Designing a small binder for cytochrome c

The target, cytochrome c from Sphaerotilaceae: MNTQKKRLRHSRSLWAALALLTAATAVSAREPFTPAELKSMEDKLTASVKRGYDMWYGARADMANNGLACANCHPDAAATNPQTFPKFLPVFNKVVPYRAMVNWCIENPQGGKALDINGDDMTALESYSFYLHKGVKIQTGLVTRQTSPPTPSSARGFDVKGTGIGFDK

The starting binder, a miniprotein of 82 residues: MSLYERLERLFDELKKDVSEKLLPIAKFIFDTILDLALNHIDEAEEYLKKIIKGNEDNPELHKLFEKLYRRIFHDGFFDDLQ

Predicted structure:
């Protein structure tokens, strides 16, 4: 066997391996989002969070009949616990998404009109409250009686004393 | 006196300077705090602190919930339930 032939084969194998590595990376690589695309996605999410903040703190006449905003009860989205949803809520008598509870609070404590559950306004409120709960651990049993009263059968004070809540003894 | 009666008297004491427009919301927040405090006292305290800070521009709610904070966490309103 010729020593030049063996060296030439090893040299061509090295270049073929390099060509395969570059071709494999070019062919097998999933097309990543560009930095500009990632920034655009981040900017859109940030805009939804900021719009949600404005709605959370703004008193809109369609969302409230008492001049209050979400922030009067939930400053910094406190006690909303979106990270615990979906969950069973007795006030609905079923498992519900976070958005259903947002509409319950609009309709009951605020006396407003429910938002379109799939609309941009609801998405903005959800974006804000989830942003404030990013990385918060789930705690079992973090449910209050007043967010859980049975709605049709709650004579226990939600409607009786004009309190708007179902406090039970 | 039952717990219900004690809670009712506490809210009646705290609501004296709160307009009727705000009473339903004040009662909603009050009952949320007390429901949390029965089983999750640290979460109740954190929520109440946020309510106080978040309502600095609403003197009726701010004053009510500052008094409530004192009654629960300074005066020990729940201490005799143990």
């Amino acid at each position: 066997m010729n020593t030049q032939k063996k060296r030439l084969r090893h040299s061509r194998s090295l270049w073929a391996a390099l060509a395969l590595l570059t071709a494999a990376t070019a062919v097998s690589a999933r097309e990543p989002f560009t930095p500009a695309e990632l920034k655009s996605m981040e900017d859109k999410l940030t805009a939804s969070v900021k719009r949600g903040y404005d709605m959370w703190y703004g008193a809109r006449a369609d969302m409230a009949n008492n001049g209050l905003a979400c922030a009067n009860c939930h400053p910094d989205a406190a006690a909303t616990n979106p990270q615990t949803f979906p969950k069973f809520l007795p006030v609905f008598n079923k498992v519900v998404p976070y958005r259903a509870m947002v509409n319950w609070c609009i309709e009951n404590p605020q006396g407003g009109k429910a938002l379109d559950i799939n609309g941009d306004d609801m998405t903005a409120l959800e974006s804000y409250s989830f942003y404030l709960h990013k990385g918060v651990k789930i705690q079992t049993g973090l449910v209050t009686r007043q967010t859980s009263p049975p709605t049709p059968s709650s004579a226990r004070g939600f409607d009786v004393k004009g309190t708007g809540i179902g406090f039970d003894k | 006196m039952s717990l219900y009666e004690r809670l009712e008297r506490l809210f009646d004491e705290l609501k004296k300077d709160v307009s009727e427009k705000l009473l339903p919301i004040a009662k909603f927040i009050f009952d949320t705090i007390l429901d949390l405090a029965l089983n999750h006292i640290d979460e109740a305290e954190e929520y109440l602190k946020k309510i106080i800070k978040g309502n600095e521009d609403n003197p009726e709610l701010h004053k009510l919930f500052e008094k409530l904070y004192r009654r629960i966490f300074h005066d020990g309103f729940f201490d005799d339930l143990q």

The site on the target combines helical residues, including Asn72, Cys73 and Pro109, with loop residues such as Asn66, Leu68, Pro75, Ala78 and Arg145. The binder meets it mainly with its second and third helices. All structures and binding outcomes here come from computation, and none is measured. Each design makes one substitution in the running best, which at first is the starting binder.

1. What change in predicted affinity results from Asp31 to Gln? It holds about steady. This position in the binder's second helix makes no stable contact with the target as either Asp or Gln, which may be why removing its negative charge matters little. The binder shifts and its Lys50 leaves the target's Ala78. The starting binder remains the running best.

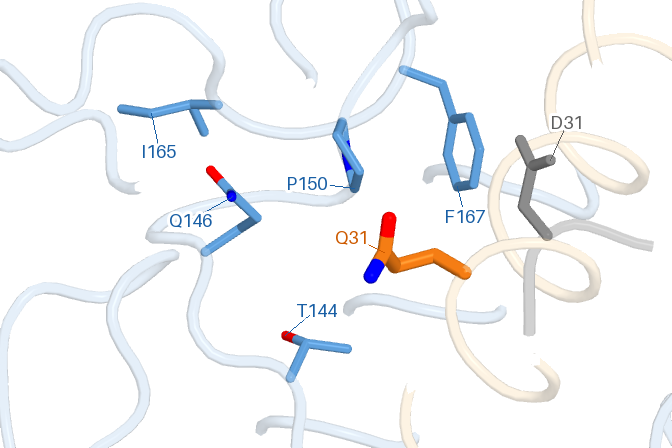
Asp31 to Gln, with the old side chain in gray, the new one in orange, and target residues including Thr144, Gln146 and Pro150 in blue. Dashes in these pictures mark polar contacts in a single prediction; the discussion ignores those that don't recur across predictions.

2. Would Leu22 to Tyr hurt how the binder sticks to the target? No, it is predicted to help. Leu22, in the second helix, rests against the target's Leu68, and Tyr keeps that contact while also reaching Asn66. A broad ring with a polar edge plausibly suits these neighbors, one greasy and one polar. As the binder resettles, the backbone of its Lys21 gains a hydrogen bond to Asn66 and its Leu61 meets Leu68, although its Lys50 leaves the target's Ala78. Tyr22 is carried forward.

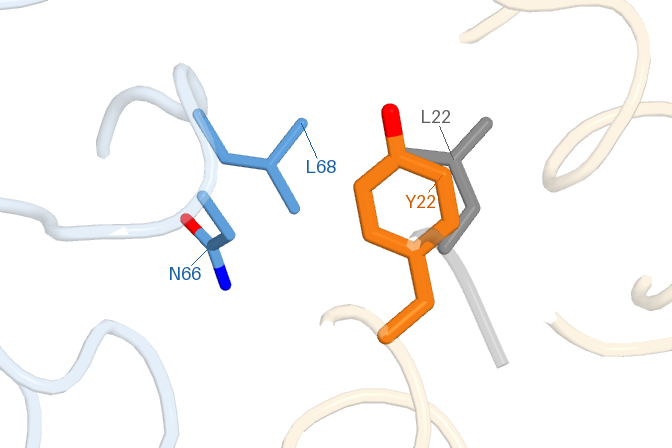
Leu22 to Tyr, with the target's Asn66 and Leu68.

3. How does the Tyr47 to Asp design fare against the running best? It fares far worse in the prediction. From the third helix, Tyr47 forms a hydrogen bond to the backbone of the target's Cys73 and lies against Ala78 and Ala79. With Asp, the binder cannot be placed reliably. A short, charged side chain probably can neither cover the alanines nor replace that bond, so Tyr47 stays.

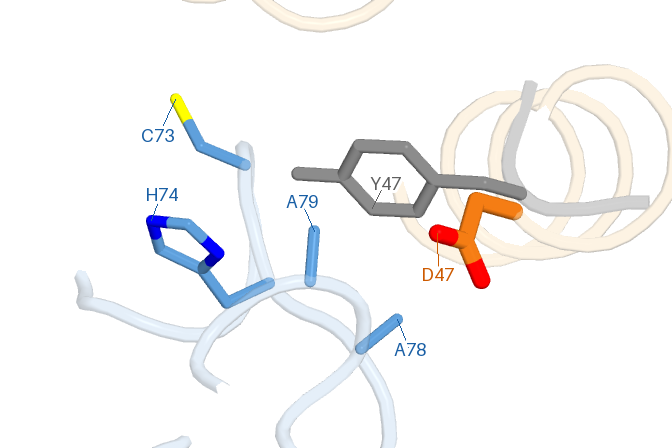
Tyr47 to Asp, with the target's Cys73, His74, Ala78 and Ala79.

4. With Lys27 to Glu, is predicted binding tightened or loosened? Seemingly neither. Lys27, in the second helix, has no lasting contact with the target, and Glu only grazes the target's Thr163 and Ile165. In the shifted pose, the binder's Lys21 no longer rests against the target's Asn66. That a charge reversal does so little suggests position 27 is peripheral in this pose. The running best is unchanged.

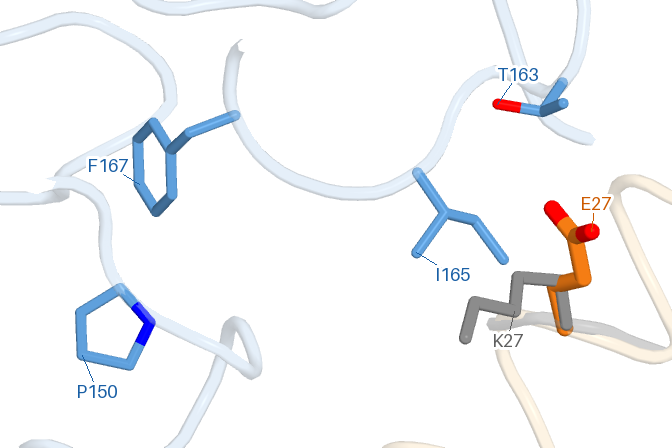
Lys27 to Glu, with the target's Pro150, Thr163, Ile165 and Phe167.

5. What does His40 to Phe do to predicted affinity? It falls. His40 sits in the loop after the second helix and makes no consistent target contact in the running best. Phe settles against the target's Gly141 and Leu142, and the binder's Asp35 gains contact with Thr144 and hydrogen bonds to the backbone of Arg145 and Gln146. However, the binder's Lys21 and Tyr22 both lose the target's Asn66. The gains at one end of the interface seem not to repay the losses at the other, and His40 is kept.

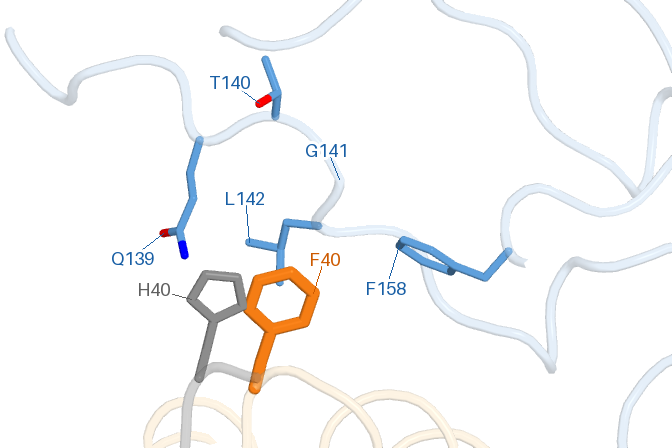
His40 to Phe, with target residues including Gln139, Gly141 and Leu142.

6. Would Leu61 to Met harm the binder's hold on the target? Yes, it is predicted to hurt. Leu61, in the fourth helix, presses against the target's Leu68, and with Met no dependable pose emerges. Both side chains are hydrophobic, but Met is unbranched and more flexible, so it may fill this space less snugly. Leu61 stays.

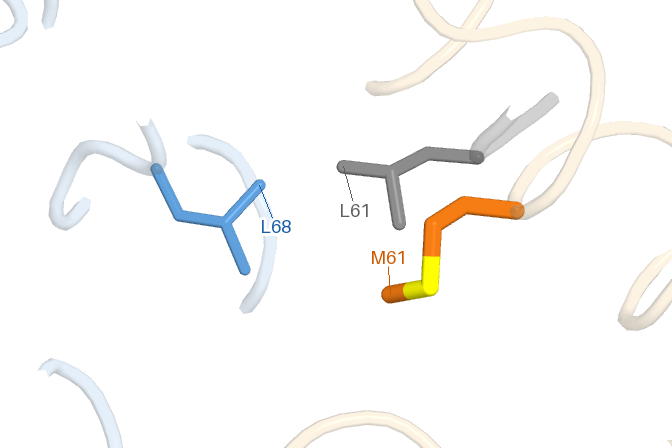
Leu61 to Met, with the target's Leu68.

7. How does Tyr47 to Phe compare with the running best? It is predicted to fare far worse, and the binder's placement becomes uncertain. Phe retains a ring that could cover the target's Ala78 and Ala79, but lacks the hydroxyl that bonds to the Cys73 backbone. Taken with the Asp result, this suggests that the position needs a hydrogen bond donor held at the reach of a tyrosine ring. The substitution is dropped.

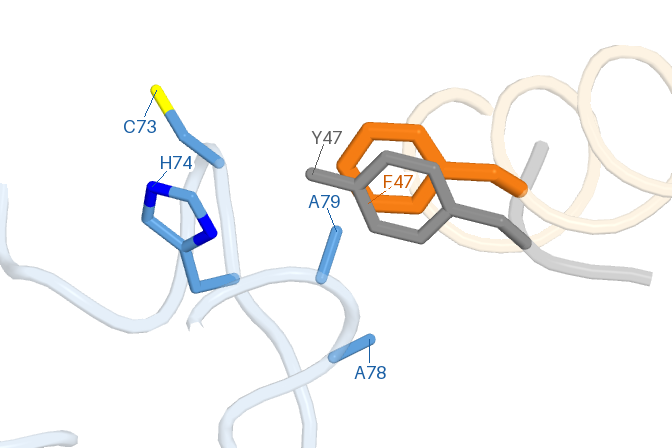
Tyr47 to Phe, with the target's Cys73, His74, Ala78 and Ala79.

8. Does Leu61 to Ile tighten or loosen binding? It loosens it, by the look of the prediction. Ile still touches the target's Leu68, but the binder moves and its Tyr22 loses the target's Asn66, while its Asp35 gains contact with Thr144 and a hydrogen bond to the Arg145 backbone. The trade resembles that in design 5. Ile branches closer to the backbone than Leu, which may disturb the fit around Leu68. The running best keeps Leu61.

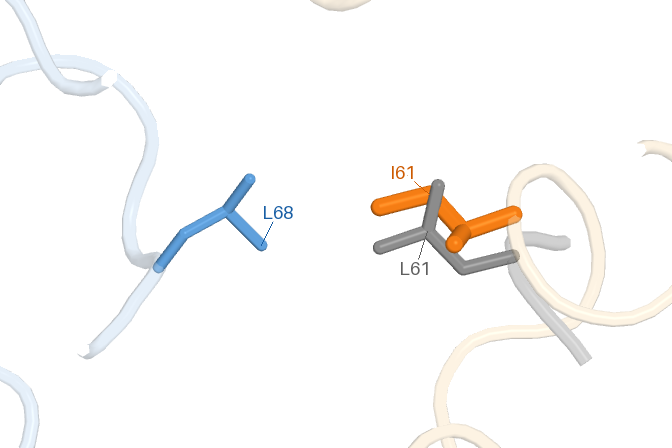
Leu61 to Ile, with the target's Leu68.

9. How does predicted affinity respond to Leu61 to Trp? It falls sharply. The binder, whose Leu61 lay against the target's Leu68, now has no trustworthy pose. The large double ring probably does not fit there. Since Met and Ile also do worse, the position appears to depend on leucine's particular shape as well as its hydrophobicity, and Leu61 is retained.

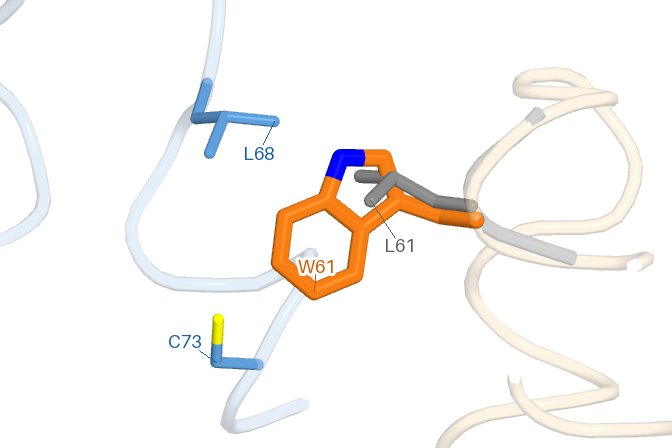
Leu61 to Trp, with the target's Leu68 and Cys73.

10. Would Ile51 to Tyr hurt the binder's grip? Yes, it is predicted to hurt badly. Ile51, in the third helix, only brushes the target's Asn72, Cys73 and Pro75, and with Tyr the binder finds no reliable position. Light contact need not mean spare room: a rigid ring here may crowd the stretch of target that the binder's Tyr47 bonds to. Ile51 stays.

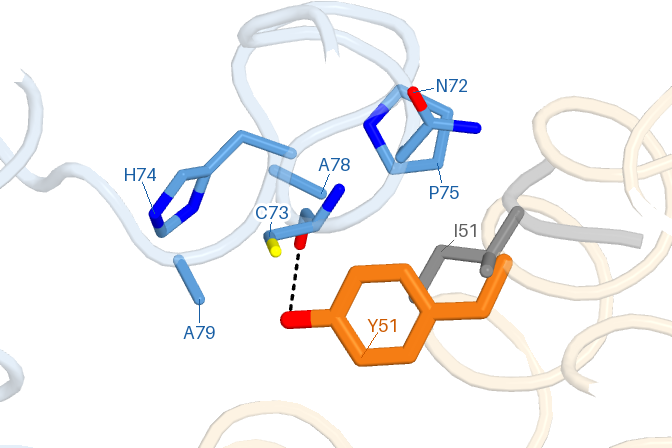
Ile51 to Tyr, with target residues including Asn72, Cys73 and Pro75.

11. How does the Phe28 to Leu design do against the running best? It fares worse, as modelled. Phe28, in the second helix, lies against the target's Trp104, Pro109 and Gln146. Leu keeps Pro109 and picks up Phe158 but gives up the others, and the binder's Tyr22 slips away from the target's Asn66. The flat aromatic ring probably spans this surface better than the smaller Leu. Phe28 is kept.

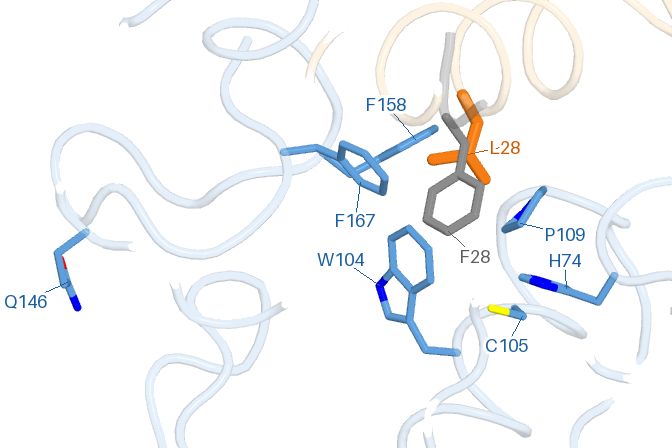
Phe28 to Leu, with target residues including Trp104, Pro109, Gln146 and Phe158.

12. With Asp31 to Asn, is binding tighter or looser? Seemingly neither, in the prediction. Asp31 has no regular partner on the target, and Asn makes only glancing contact with the target's Gln146 as the pose shifts. As with Gln, exchanging the acid for a neutral amide does little, so the position seems to lie at the margin of the interface. The running best stands.

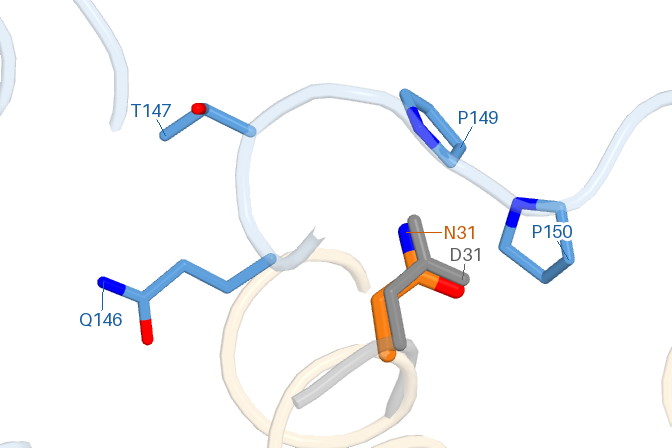
Asp31 to Asn, with the target's Gln146, Thr147, Pro149 and Pro150.

13. What happens to predicted affinity with Ile25 to Ala? It rises. Ile25, in the second helix, contacts the target's Leu68, Cys73 and Pro109, whereas Ala keeps only Pro109. The contacts alone do not explain the gain. The pose shifts, and one possibility is that a small, helix-favoring side chain lets the binder seat more comfortably. Ala25 joins Tyr22 in the running best.

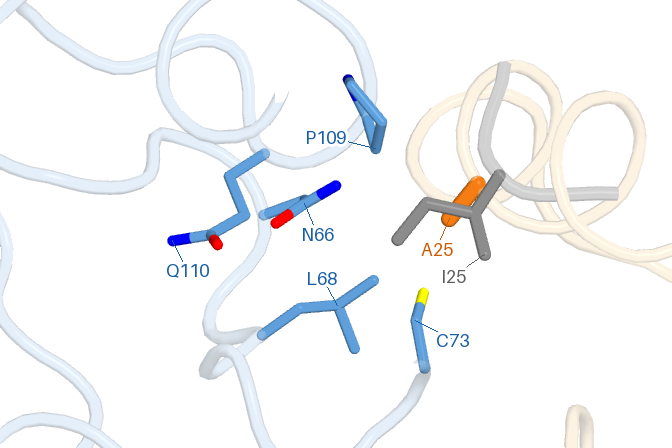
Ile25 to Ala, with target residues including Leu68, Cys73 and Pro109.

14. Would Glu43 to Asp weaken the binder's hold? No, it is predicted to have no real effect. Glu43, in the third helix, has no persistent target contact in the running best, and Asp just skims the target's Leu142. The charge is preserved, and shortening the side chain apparently costs little where it has no firm partner. Glu43 remains.

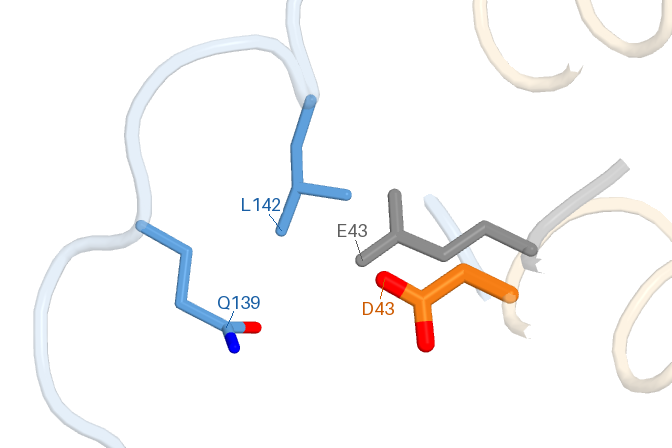
Glu43 to Asp, with the target's Gln139 and Leu142.

15. How does Tyr22 to His fare beside the running best? It fares about equally in the prediction. In the current pose, Tyr22 rests on the target's Leu68. His keeps that contact, touches Asn66 and forms a hydrogen bond to its backbone, while the binder's Ile51 closes on the target's Cys73. These additions bring no clear advantage, suggesting that either ring with a polar group can serve here. Tyr22 stays.

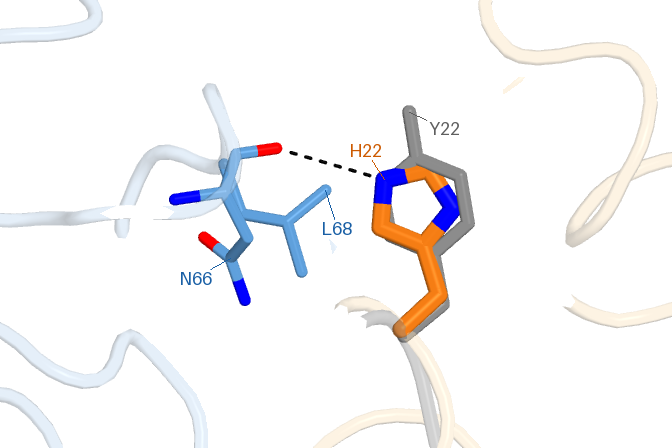
Tyr22 to His, with the old binder laid onto the new pose beside the target's Asn66 and Leu68.

16. Is binding tightened or loosened by Ile29 to His? It is greatly loosened, going by the prediction. Ile29, in the second helix, sits against the target's Cys73, and with His the complex has no convincing pose. A polar ring is probably a poor replacement for a hydrophobic side chain next to the cysteine, though its shape could also be responsible. Ile29 is retained.

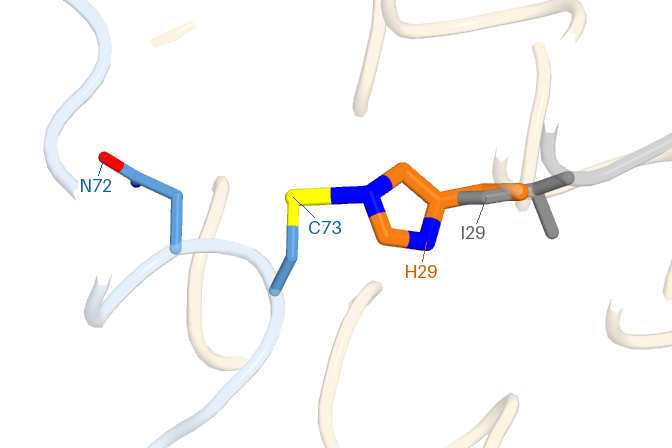
Ile29 to His, with the target's Asn72 and Cys73.

17. What change in predicted affinity follows from Gly54 to Ile? It rises. Gly54, in the third helix, has no side chain and scarcely reaches the target's Asn72. Ile lies against Tyr57, Ala71 and Asn72, apparently filling vacant space, and may also steady the helix. As the binder shifts, its Ile51 gains contact with the target's Cys73, while its Ala25 leaves Pro109 and its Phe28 leaves Trp104 and Pro109. Ile54 is carried forward.

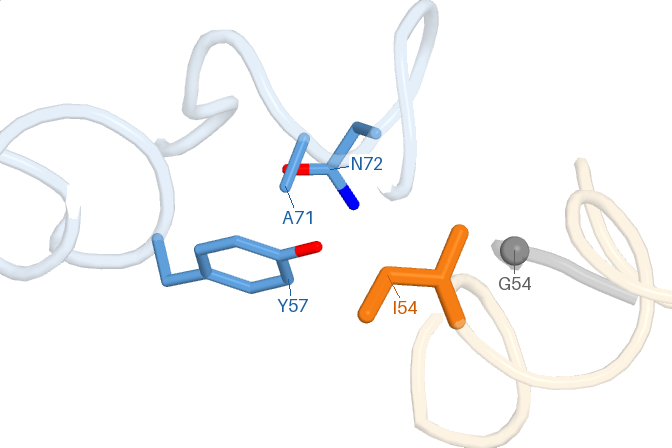
Gly54 to Ile, with the target's Tyr57, Ala71 and Asn72.

The best design overall combines Leu22 to Tyr, Ile25 to Ala and Gly54 to Ile. It is predicted to bind far better than the starting binder, and its interface is modelled with confidence.

Its sequence: MSLYERLERLFDELKKDVSEKYLPAAKFIFDTILDLALNHIDEAEEYLKKIIKINEDNPELHKLFEKLYRRIFHDGFFDDLQ

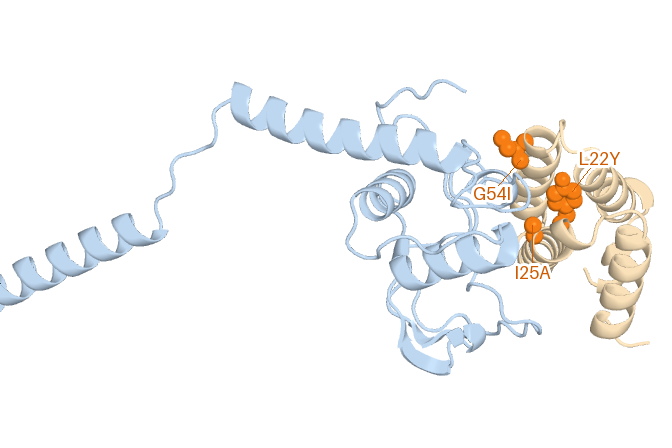
The whole final complex, with the target in pale blue, the binder in pale orange, and the side chains that differ from the start as orange spheres.

The predictions favor a binder that closely surrounds the target's stretch from Ala71 to Pro75. They favor Tyr at binder position 47, bonding to the Cys73 backbone and covering Ala78, with hydrophobic Ile at 29 and 51 against Cys73. Ile at 54 extends the interface to Tyr57 and Ala71, and Phe at 28 ends up against Cys73 and His74. In the final model, the binder's Asn55 also hydrogen bonds to Asn72 and its Lys50 forms a salt bridge with Asp76, though neither position is tested by substitution.

Around the target's Asn66 and Leu68, the predictions favor a ring with a polar group, Tyr or His, at binder position 22, a small side chain at 25, and Leu at 61. Positions 27, 31 and 43 tolerate the polar substitutions tried. The predictions argue against removing the Tyr47 hydroxyl, putting a bulky ring at 51 or 61, placing His at 29, shrinking Phe28, or gaining contacts around the target's Gly141 to Gln146 at the expense of the hold on Asn66.